# Mutating a nanobody against an Aeromonas HEAT repeat protein

The target was a HEAT repeat domain-containing protein from Aeromonas.

Target sequence, possibly a single domain: MMNNEQKLIHHLLAGVKDPRSDVKAAALIAIGESGMIDEDLFIAALEDGVKDPRADVKAAAHAGMGRMLRNSNRQ

Starting nanobody, numbered sequentially along the chain: QVQLQESGGGLVQAGGSLRLSCAASGRTSGIVYMGWFRQAPGKEREFVAAVFWADGSTYNADSVKGRFTISRDNAKNTVSLQMNSLKPEDTAVYYCAALVYNPARDRNEKYWGQGTQVTVSS

Modelled complex:
Amino acid sequence: MMNNEQKLIHHLLAGVKDPRSDVKAAALIAIGESGMIDEDLFIAALEDGVKDPRADVKAAAHAGMGRMLRNSNRQ
Amino acid sequence: QVQLQESGGGLVQAGGSLRLSCAASGRTSGIVYMGWFRQAPGKEREFVAAVFWADGSTYNADSVKGRFTISRDNAKNTVSLQMNSLKPEDTAVYYCAALVYNPARDRNEKYWGQGTQVTVSS
Repeated sequence: MMNNEQKLIHHLLAGVKDPRSDVKAAALIAIGESGMIDEDLFIAALEDGVKDPRADVKAAAHAGMGRMLRNSNRQ
Repeated sequence: QVQLQESGGGLVQAGGSLRLSCAASGRTSGIVYMGWFRQAPGKEREFVAAVFWADGSTYNADSVKGRFTISRDNAKNTVSLQMNSLKPEDTAVYYCAALVYNPARDRNEKYWGQGTQVTVSS
């Protein structure tokens, strides 16, 4: 059984797997905007994104990391 | 209160294969996903693979894509990781993880196993 948070986690990760760089980049930014810093699959997606050979994906991953830190309210 | 028990680790030659298993017990009716992470000495824990329980969709780290296959057995609440074409850099402690929805608290809770050592000799 999946609640709405679980459904959104699933869909954002599907976006990260999209072969088009602009779709993957948008998904990485959205992951950062979520502030879900304790979701290990989101952290993994951001970390893989910084290694992507396409510049727009790398930039989105770094931006997503910064947005994640800002939006998490951890400290 | 979910318990995760890993098995199947060990020593293997480069190019070889291993199969890891992880069984979930306790309050398992709300499993969202199960998966594997690994941590090599002196390195950060890294994601390996996960499978979503509702539809069986899988997600793999790029570093293991094509070599590792995650699968599930819903009836036994078990996830398995088939690791082929193993390399020395795959040497790590492999941890089973589960995200489980707790309806009493209306939130997802993360559970980890104790880890199983995989060592790939050159």

All structures and binding effects described here were computed, not measured.

## The surface around target Glu39 and Leu41

The first design carried Tyr33Glu in the binder's CDR1 loop, where the tyrosine had hydrogen-bonded to target Glu39 and packed against Glu39 and Leu41. Compared with the starting nanobody, it produced far looser predicted binding. No reliable bound arrangement emerged. A likely reason was that the mutation removed a hydrogen-bond donor and put a negative charge beside an acidic residue.

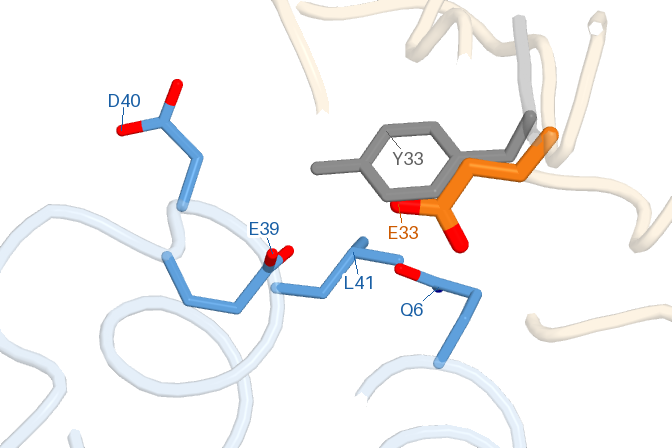
Tyr33Glu, with the old side chain in gray, the new one in orange, and target Gln6, Glu39, Asp40 and Leu41 in blue. Throughout, dashed lines are the polar contacts of just the one model drawn; the description keeps to bonds found in a majority of the models.

Tyr33Leu replaced the same tyrosine with a nonpolar side chain. Predicted binding strength was far lower than for the best design so far, still the starting sequence. The binder could not be placed with confidence. Leucine might have suited target Leu41, but it had no hydrogen bond to offer Glu39.

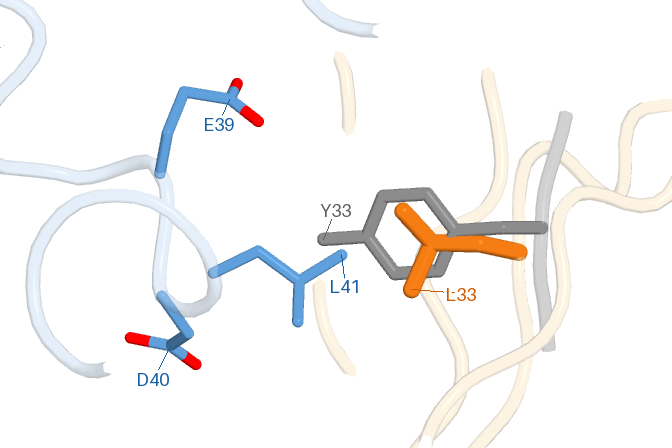
Tyr33Leu beside target Glu39, Asp40 and Leu41.

Ala50Ile enlarged a CDR2 residue that rested against target Leu41. The mutation was predicted to be roughly affinity-neutral and was not kept. Isoleucine still touched Leu41, but binder Phe52 lost that contact and binder Tyr33 stopped packing against target Glu39. The added bulk may simply have traded one contact for another.

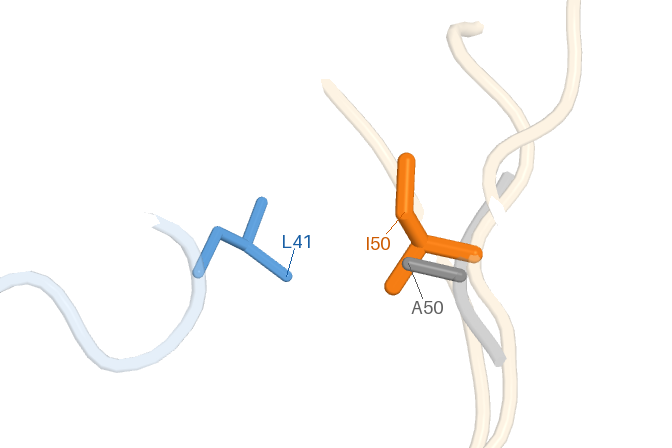
Ala50Ile beside target Leu41.

Two mutations came together next: Tyr33Asp, at the position facing target Glu39 and Leu41, and Tyr59Glu, at a CDR2 residue lying against target Leu13 and Lys17. The outcome was a steep decline in predicted binding, with no dependable model of the complex. Both mutations swapped an aromatic ring for an acid, and either could have been responsible.

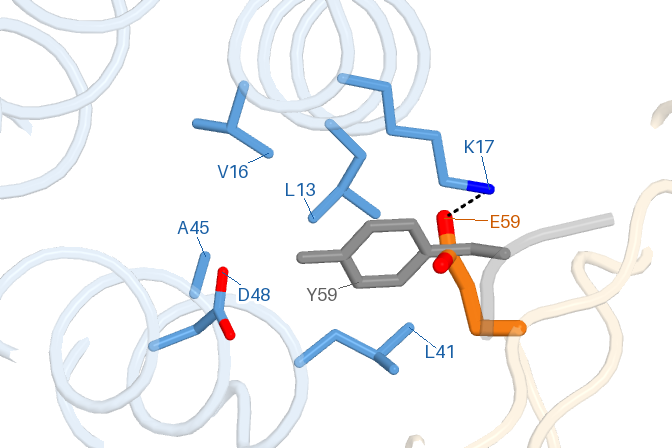
Tyr59Glu among target Leu13, Val16, Lys17, Leu41, Ala45 and Asp48.

Tyr33Met put a flexible side chain where the ring had met target Glu39 and Leu41. Against the best design so far, it gave much looser computed binding, and its placement on the target was uncertain. As with leucine, nonpolar bulk alone seemed unable to stand in for the tyrosine.

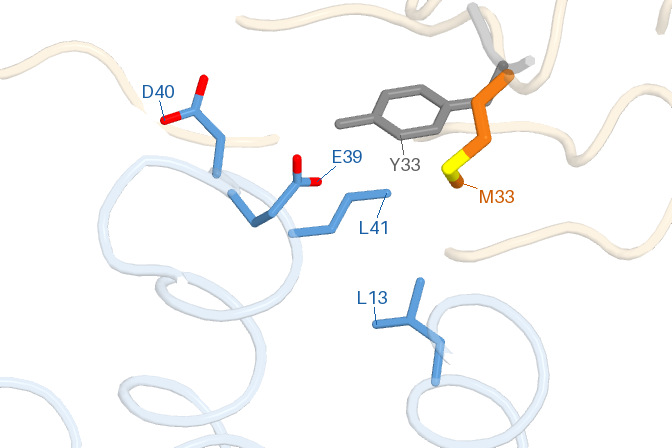
Tyr33Met with target Leu13, Glu39, Asp40 and Leu41.

## The helical face from target Gln6 to Lys17

Phe52Asn in CDR2 was paired with Tyr101Thr in CDR3. The phenylalanine had packed against target His10, Leu13 and Leu41, while the tyrosine had only grazed target Asn3 and Gln6. Modelled binding strength fell far below that of the best design so far, and no trustworthy complex was obtained. Loss of nonpolar packing at position 52 was a plausible cause, although neither mutation was tested alone.

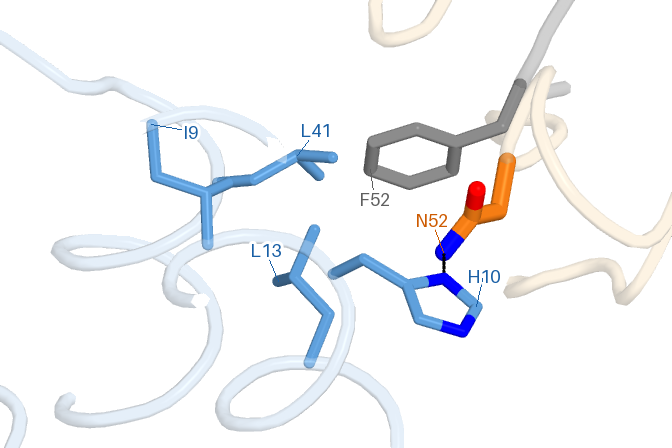
Phe52Asn with target Ile9, His10, Leu13 and Leu41.

Thr58Asp and Tyr101Asp introduced two acids. Thr58, in CDR2, had made a backbone hydrogen bond to target Lys17, and Tyr101 had sat at the fringe near target Asn3 and Gln6. The pair was predicted to be affinity-enhancing, and this became the best design so far. Asp58 kept the backbone bond, and Asp101 packed against target Gln6. A negative charge near Lys17 may have helped, but this comparison could not divide the credit.

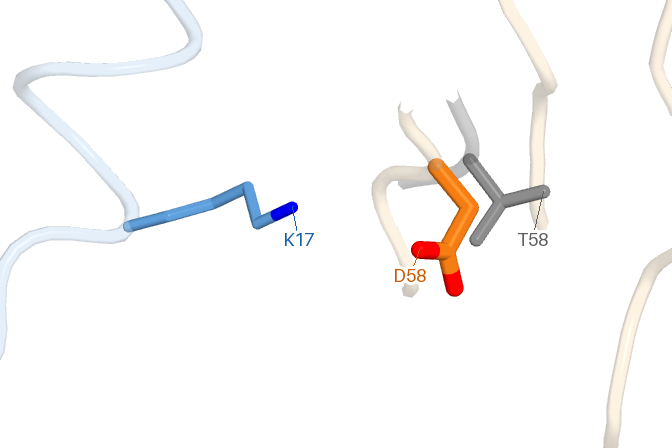
Thr58Asp beside target Lys17.

The next design added Asp55Arg in CDR2 and Leu99His in CDR3. Asp55 had leaned on target His10 and hydrogen-bonded to it, whereas Leu99 had scarcely reached target Glu39. The predicted outcome was a large decline in binding. Arg55 touched His10 without the hydrogen bond, His99 gained packing and a hydrogen bond with target Asp40, and binder Asp62 came near the like-charged target Asp52. The lost bond and added repulsion may have outweighed the new contacts.

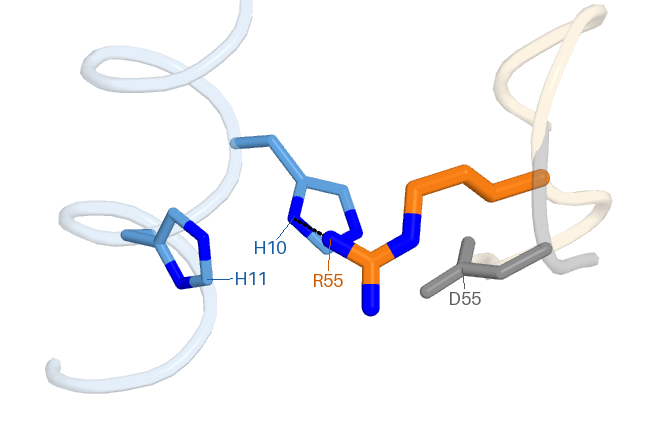
Asp55Arg beside target His10 and His11.

Phe52Ile and Asp58Glu altered the ring lying on target His10, Leu13 and Leu41 and the acid beside target Lys17. Relative to the best design so far, they produced far looser predicted binding. Glu58 retained the backbone bond, but Ile52 reached only His10, and binder Asp55 no longer packed on that histidine. The shorter, branched isoleucine probably could not reach the two leucines, though the longer acid may also have cost something.

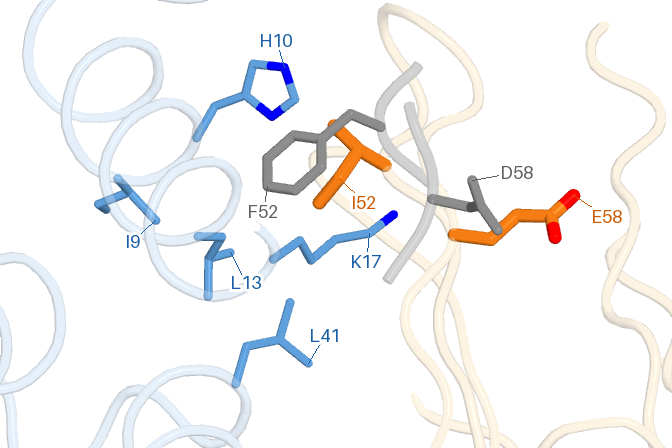
Phe52Ile and Asp58Glu with target Ile9, His10, Leu13, Lys17 and Leu41.

## Where CDR1 meets CDR2

Val32Lys and Tyr33Ser changed neighbors in CDR1. The valine had rested on target Gln6, and the tyrosine had engaged target Glu39 and Leu41. Predicted binding strength was higher than for the best design so far, and both mutations were carried forward.

Ser33 kept a hydrogen bond to Glu39, while Lys32 found no steady partner. Elsewhere, binder Phe52 exchanged target His10 for Gln6 and Ile9, binder Phe47 exchanged target Leu41 for Asp40, and binder Tyr59 left target Leu13. A ring at position 33 was therefore dispensable in this setting. Perhaps the small hydroxyl side chain preserved the bond while letting the interface resettle, but its effect was not separated from the lysine's.

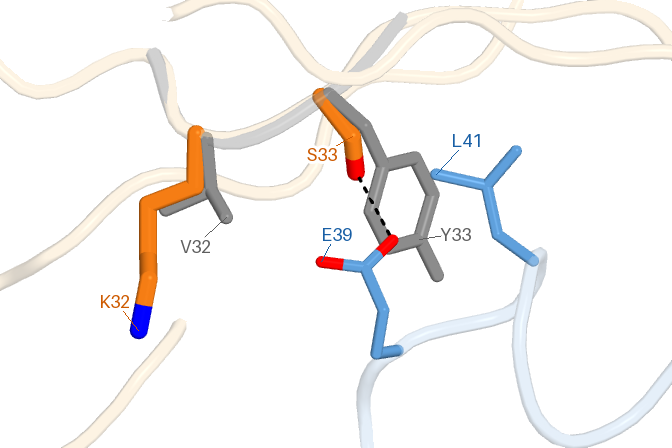
Tyr33Ser and Val32Lys near target Glu39 and Leu41, with the old binder laid onto the new pose.

Ala54Gly removed a CDR2 methyl group that had touched target Met2 and Gln6. It was computed to be strongly affinity-reducing. Glycine kept only a glancing contact with Gln6. Lost packing, and possibly a more flexible loop, could explain why so small a mutation mattered so much.

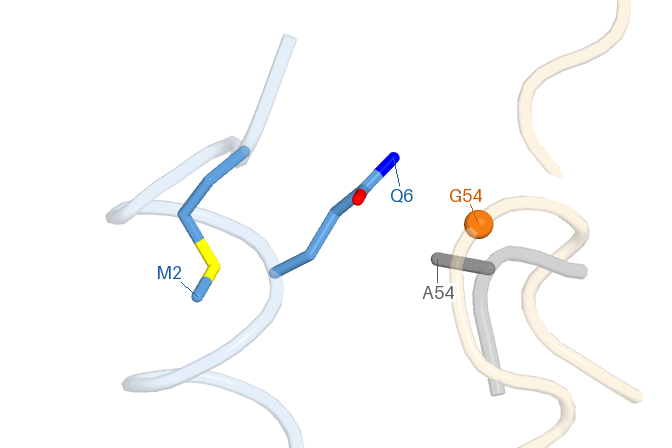
Ala54Gly beside target Met2 and Gln6.

Phe52Met replaced the ring that by then lay against target Gln6, Ile9 and Leu13. The outcome was an improvement in predicted binding, making this the best design so far. Met52 spanned target Ile9, Leu13, Glu39 and Leu41, and binder Phe47 regained Leu41, although binder Ala54 and Asp55 lost their packing on target Met2 and His10, respectively. A long, flexible, nonpolar chain probably fitted between the two stretches of target better than a rigid ring did.

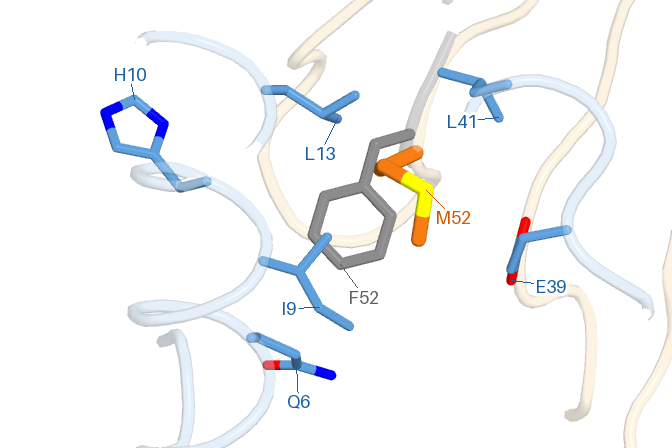
Phe52Met among target Gln6, Ile9, His10, Leu13, Glu39 and Leu41.

Ser57Val, in CDR2, replaced a residue that hydrogen-bonded to target His10. It gave predicted binding about equivalent to that of the best design so far, so serine stayed. Valine packed against target His10 and Leu13, which may have compensated for the missing bond.

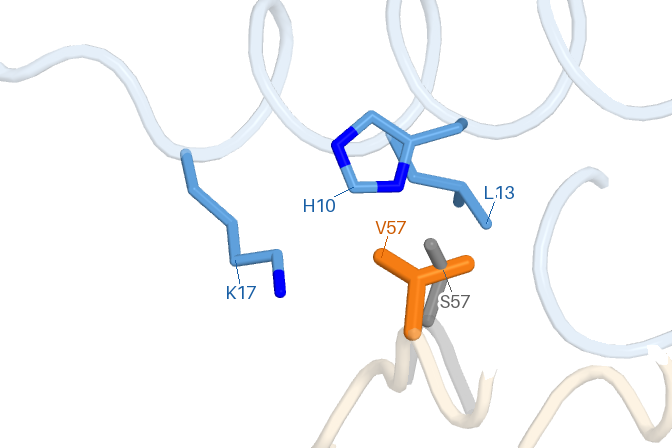
Ser57Val with target His10, Leu13 and Lys17.

Ser33Glu put an acid in place of the serine bonded to target Glu39. Binding was expected to be far weaker than for the best design so far. Glu33 touched target Leu41 but sat close to the negative Glu39, and binder Phe47, Met52 and Ala54 each lost a contact. Binder Lys32 gained salt bridges to target Glu5 and Glu39, and Met52 reached target Gln6, yet these apparently did not offset the repulsion and the lost hydrogen bond.

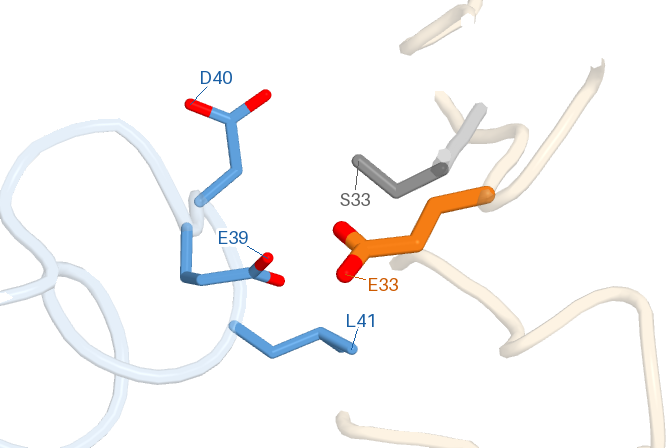
Ser33Glu beside target Glu39, Asp40 and Leu41.

Lys32Val and Met52Phe restored two starting residues. The lysine had only brushed target Glu39, while the methionine had contacted target Ile9, Leu13, Glu39 and Leu41. The pair was predicted to be strongly affinity-reducing.

Val32 made only faint contacts, and Phe52 packed against target Gln6, Ile9, His10, Leu13 and Leu41. Among other shifts, binder Phe47 lost Leu41 and binder Asp62 gained a salt bridge to target Lys51. These contacts did not readily explain the size of the drop. The result agreed with the earlier preference for methionine and left open a contribution from Lys32.

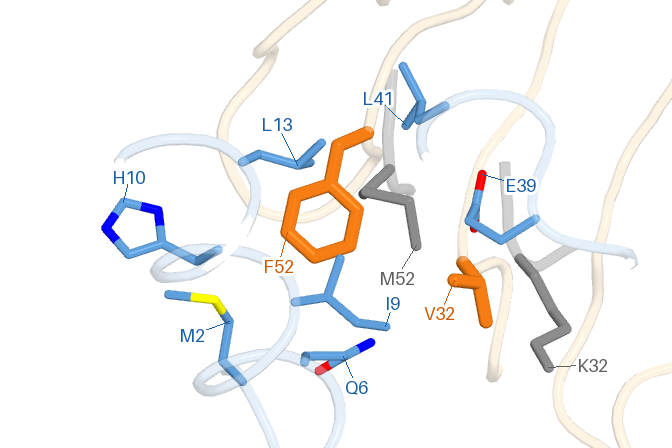
Met52Phe and Lys32Val with target Met2, Gln6, Ile9, His10, Leu13, Glu39 and Leu41.

## Target Lys17 and the stretch from Asp38 to Asp48

Asp58Thr restored the starting threonine where the aspartate by then made both a backbone hydrogen bond and a salt bridge to target Lys17. Predicted binding declined sharply, and the binder had no well-defined position. As a lone mutation, this showed that Asp58 mattered to the prediction in this background, most likely through a charge pairing that threonine could not supply.

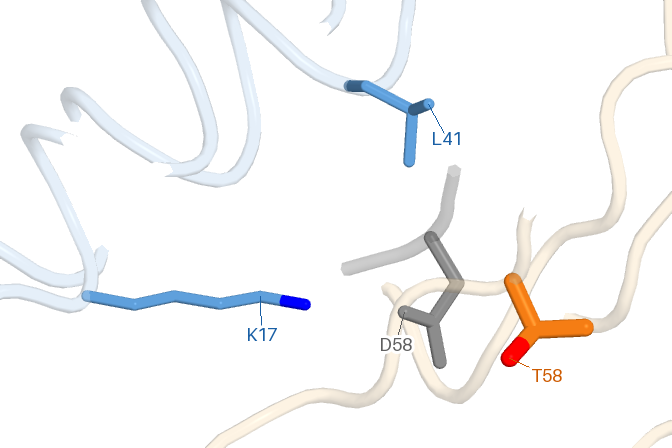
Asp58Thr with target Lys17 and Leu41.

Ser33Trp and Leu99Tyr introduced two large rings. The serine had bonded to target Glu39, and the leucine had packed against target Asp38 and Glu39. Compared with the best design so far, modelled binding was much looser. Trp33 kept a bond to Glu39 and touched target Asp40 and Leu41, but Tyr99 only skimmed the leucine's partners. Despite some new contacts elsewhere, binder Met52 lost Glu39 and Leu41, and binder Phe47 lost Asp40. Crowding by tryptophan, poorer packing at position 99, or both could have been the cause.

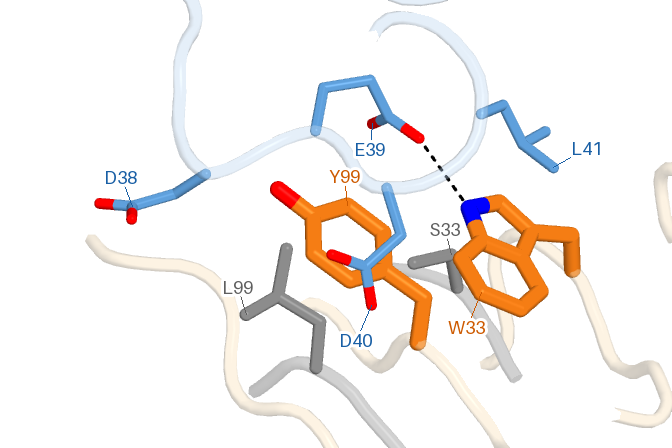
Ser33Trp and Leu99Tyr with target Asp38, Glu39, Asp40 and Leu41.

Ala50Phe and Ser57Asn changed the alanine against target Leu41 and the serine bonded to target His10. Computed binding strength was far below that of the best design so far, with no convincing bound arrangement. Since isoleucine at position 50 had already disturbed neighboring contacts, phenylalanine may have been too large, although the asparagine could not be ruled out.

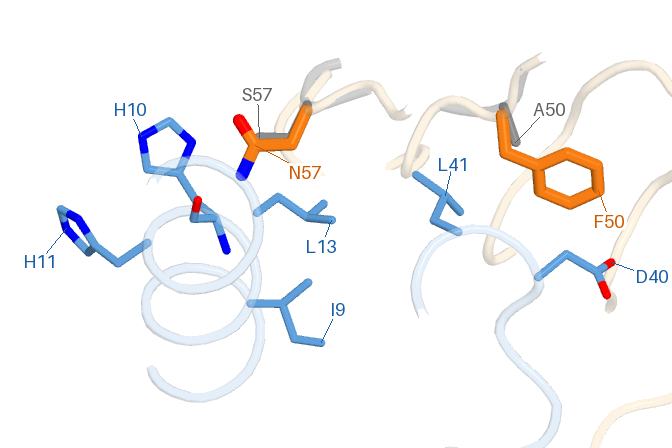
Ser57Asn and Ala50Phe, laid onto the earlier design's pose, with target Ile9, His10, His11, Leu13, Asp40 and Leu41.

Tyr59Leu was combined with Lys110Glu in CDR3. The tyrosine had covered target Val16, Leu41, Ala44 and Ala45 and hydrogen-bonded to target Asp48, and the lysine had formed a salt bridge with target Asp40. The combination was predicted to reduce affinity greatly, and the complex could not be modelled reliably. Leucine lacked the ring and hydroxyl, while glutamate reversed the charge facing Asp40, so either might have been enough.

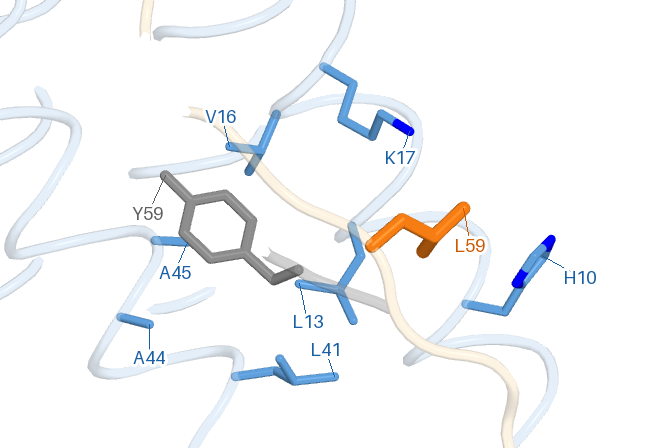
Tyr59Leu among target His10, Leu13, Val16, Lys17, Leu41, Ala44 and Ala45.

## The interface as a whole

The best design overall carried Val32Lys, Tyr33Ser, Phe52Met, Thr58Asp and Tyr101Asp. It was predicted to bind far better than the starting nanobody, with a confidently modelled interface.

Final sequence: QVQLQESGGGLVQAGGSLRLSCAASGRTSGIKSMGWFRQAPGKEREFVAAVMWADGSDYNADSVKGRFTISRDNAKNTVSLQMNSLKPEDTAVYYCAALVDNPARDRNEKYWGQGTQVTVSS

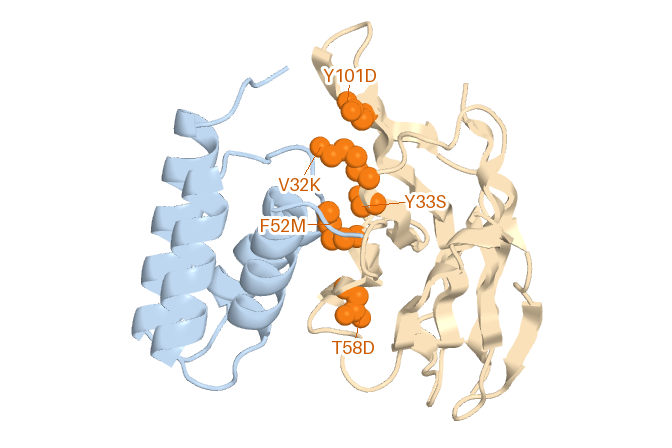
The final complex, with the target in pale blue, the binder in pale orange and the side chains that differ from the start as orange spheres.

The predictions favored a binder that covered the nonpolar surface around target Leu13 and Leu41 without crowding it. Flexible Met52 did this better than phenylalanine, alongside small Ala50 and aromatic Phe47 and Tyr59. Nearer the edge, binder Ala54 was much preferred to glycine beside target Gln6.

Around that center, the predictions favored matched polar partners: binder Ser33 for target Glu39, binder Asp58 for target Lys17, binder Asp55 for target His10, and binder Lys110 for target Asp40. Position 57 accepted serine or valine. Support for binder Lys32, Asp55, Tyr59, Leu99, Asp101 and Lys110 was less direct, because those positions changed only in paired mutations, and Phe47 was never varied.

The clearest things to avoid were an acid or a purely nonpolar side chain at position 33, glycine at 54, and loss of the aspartate at 58. Paired mutations also cast doubt on asparagine or isoleucine at 52 and on adding large rings at 33, 50 or 99 of the final design. Extra contacts counted for little in the predictions when they came with like charges close together or with disrupted packing around target Leu41.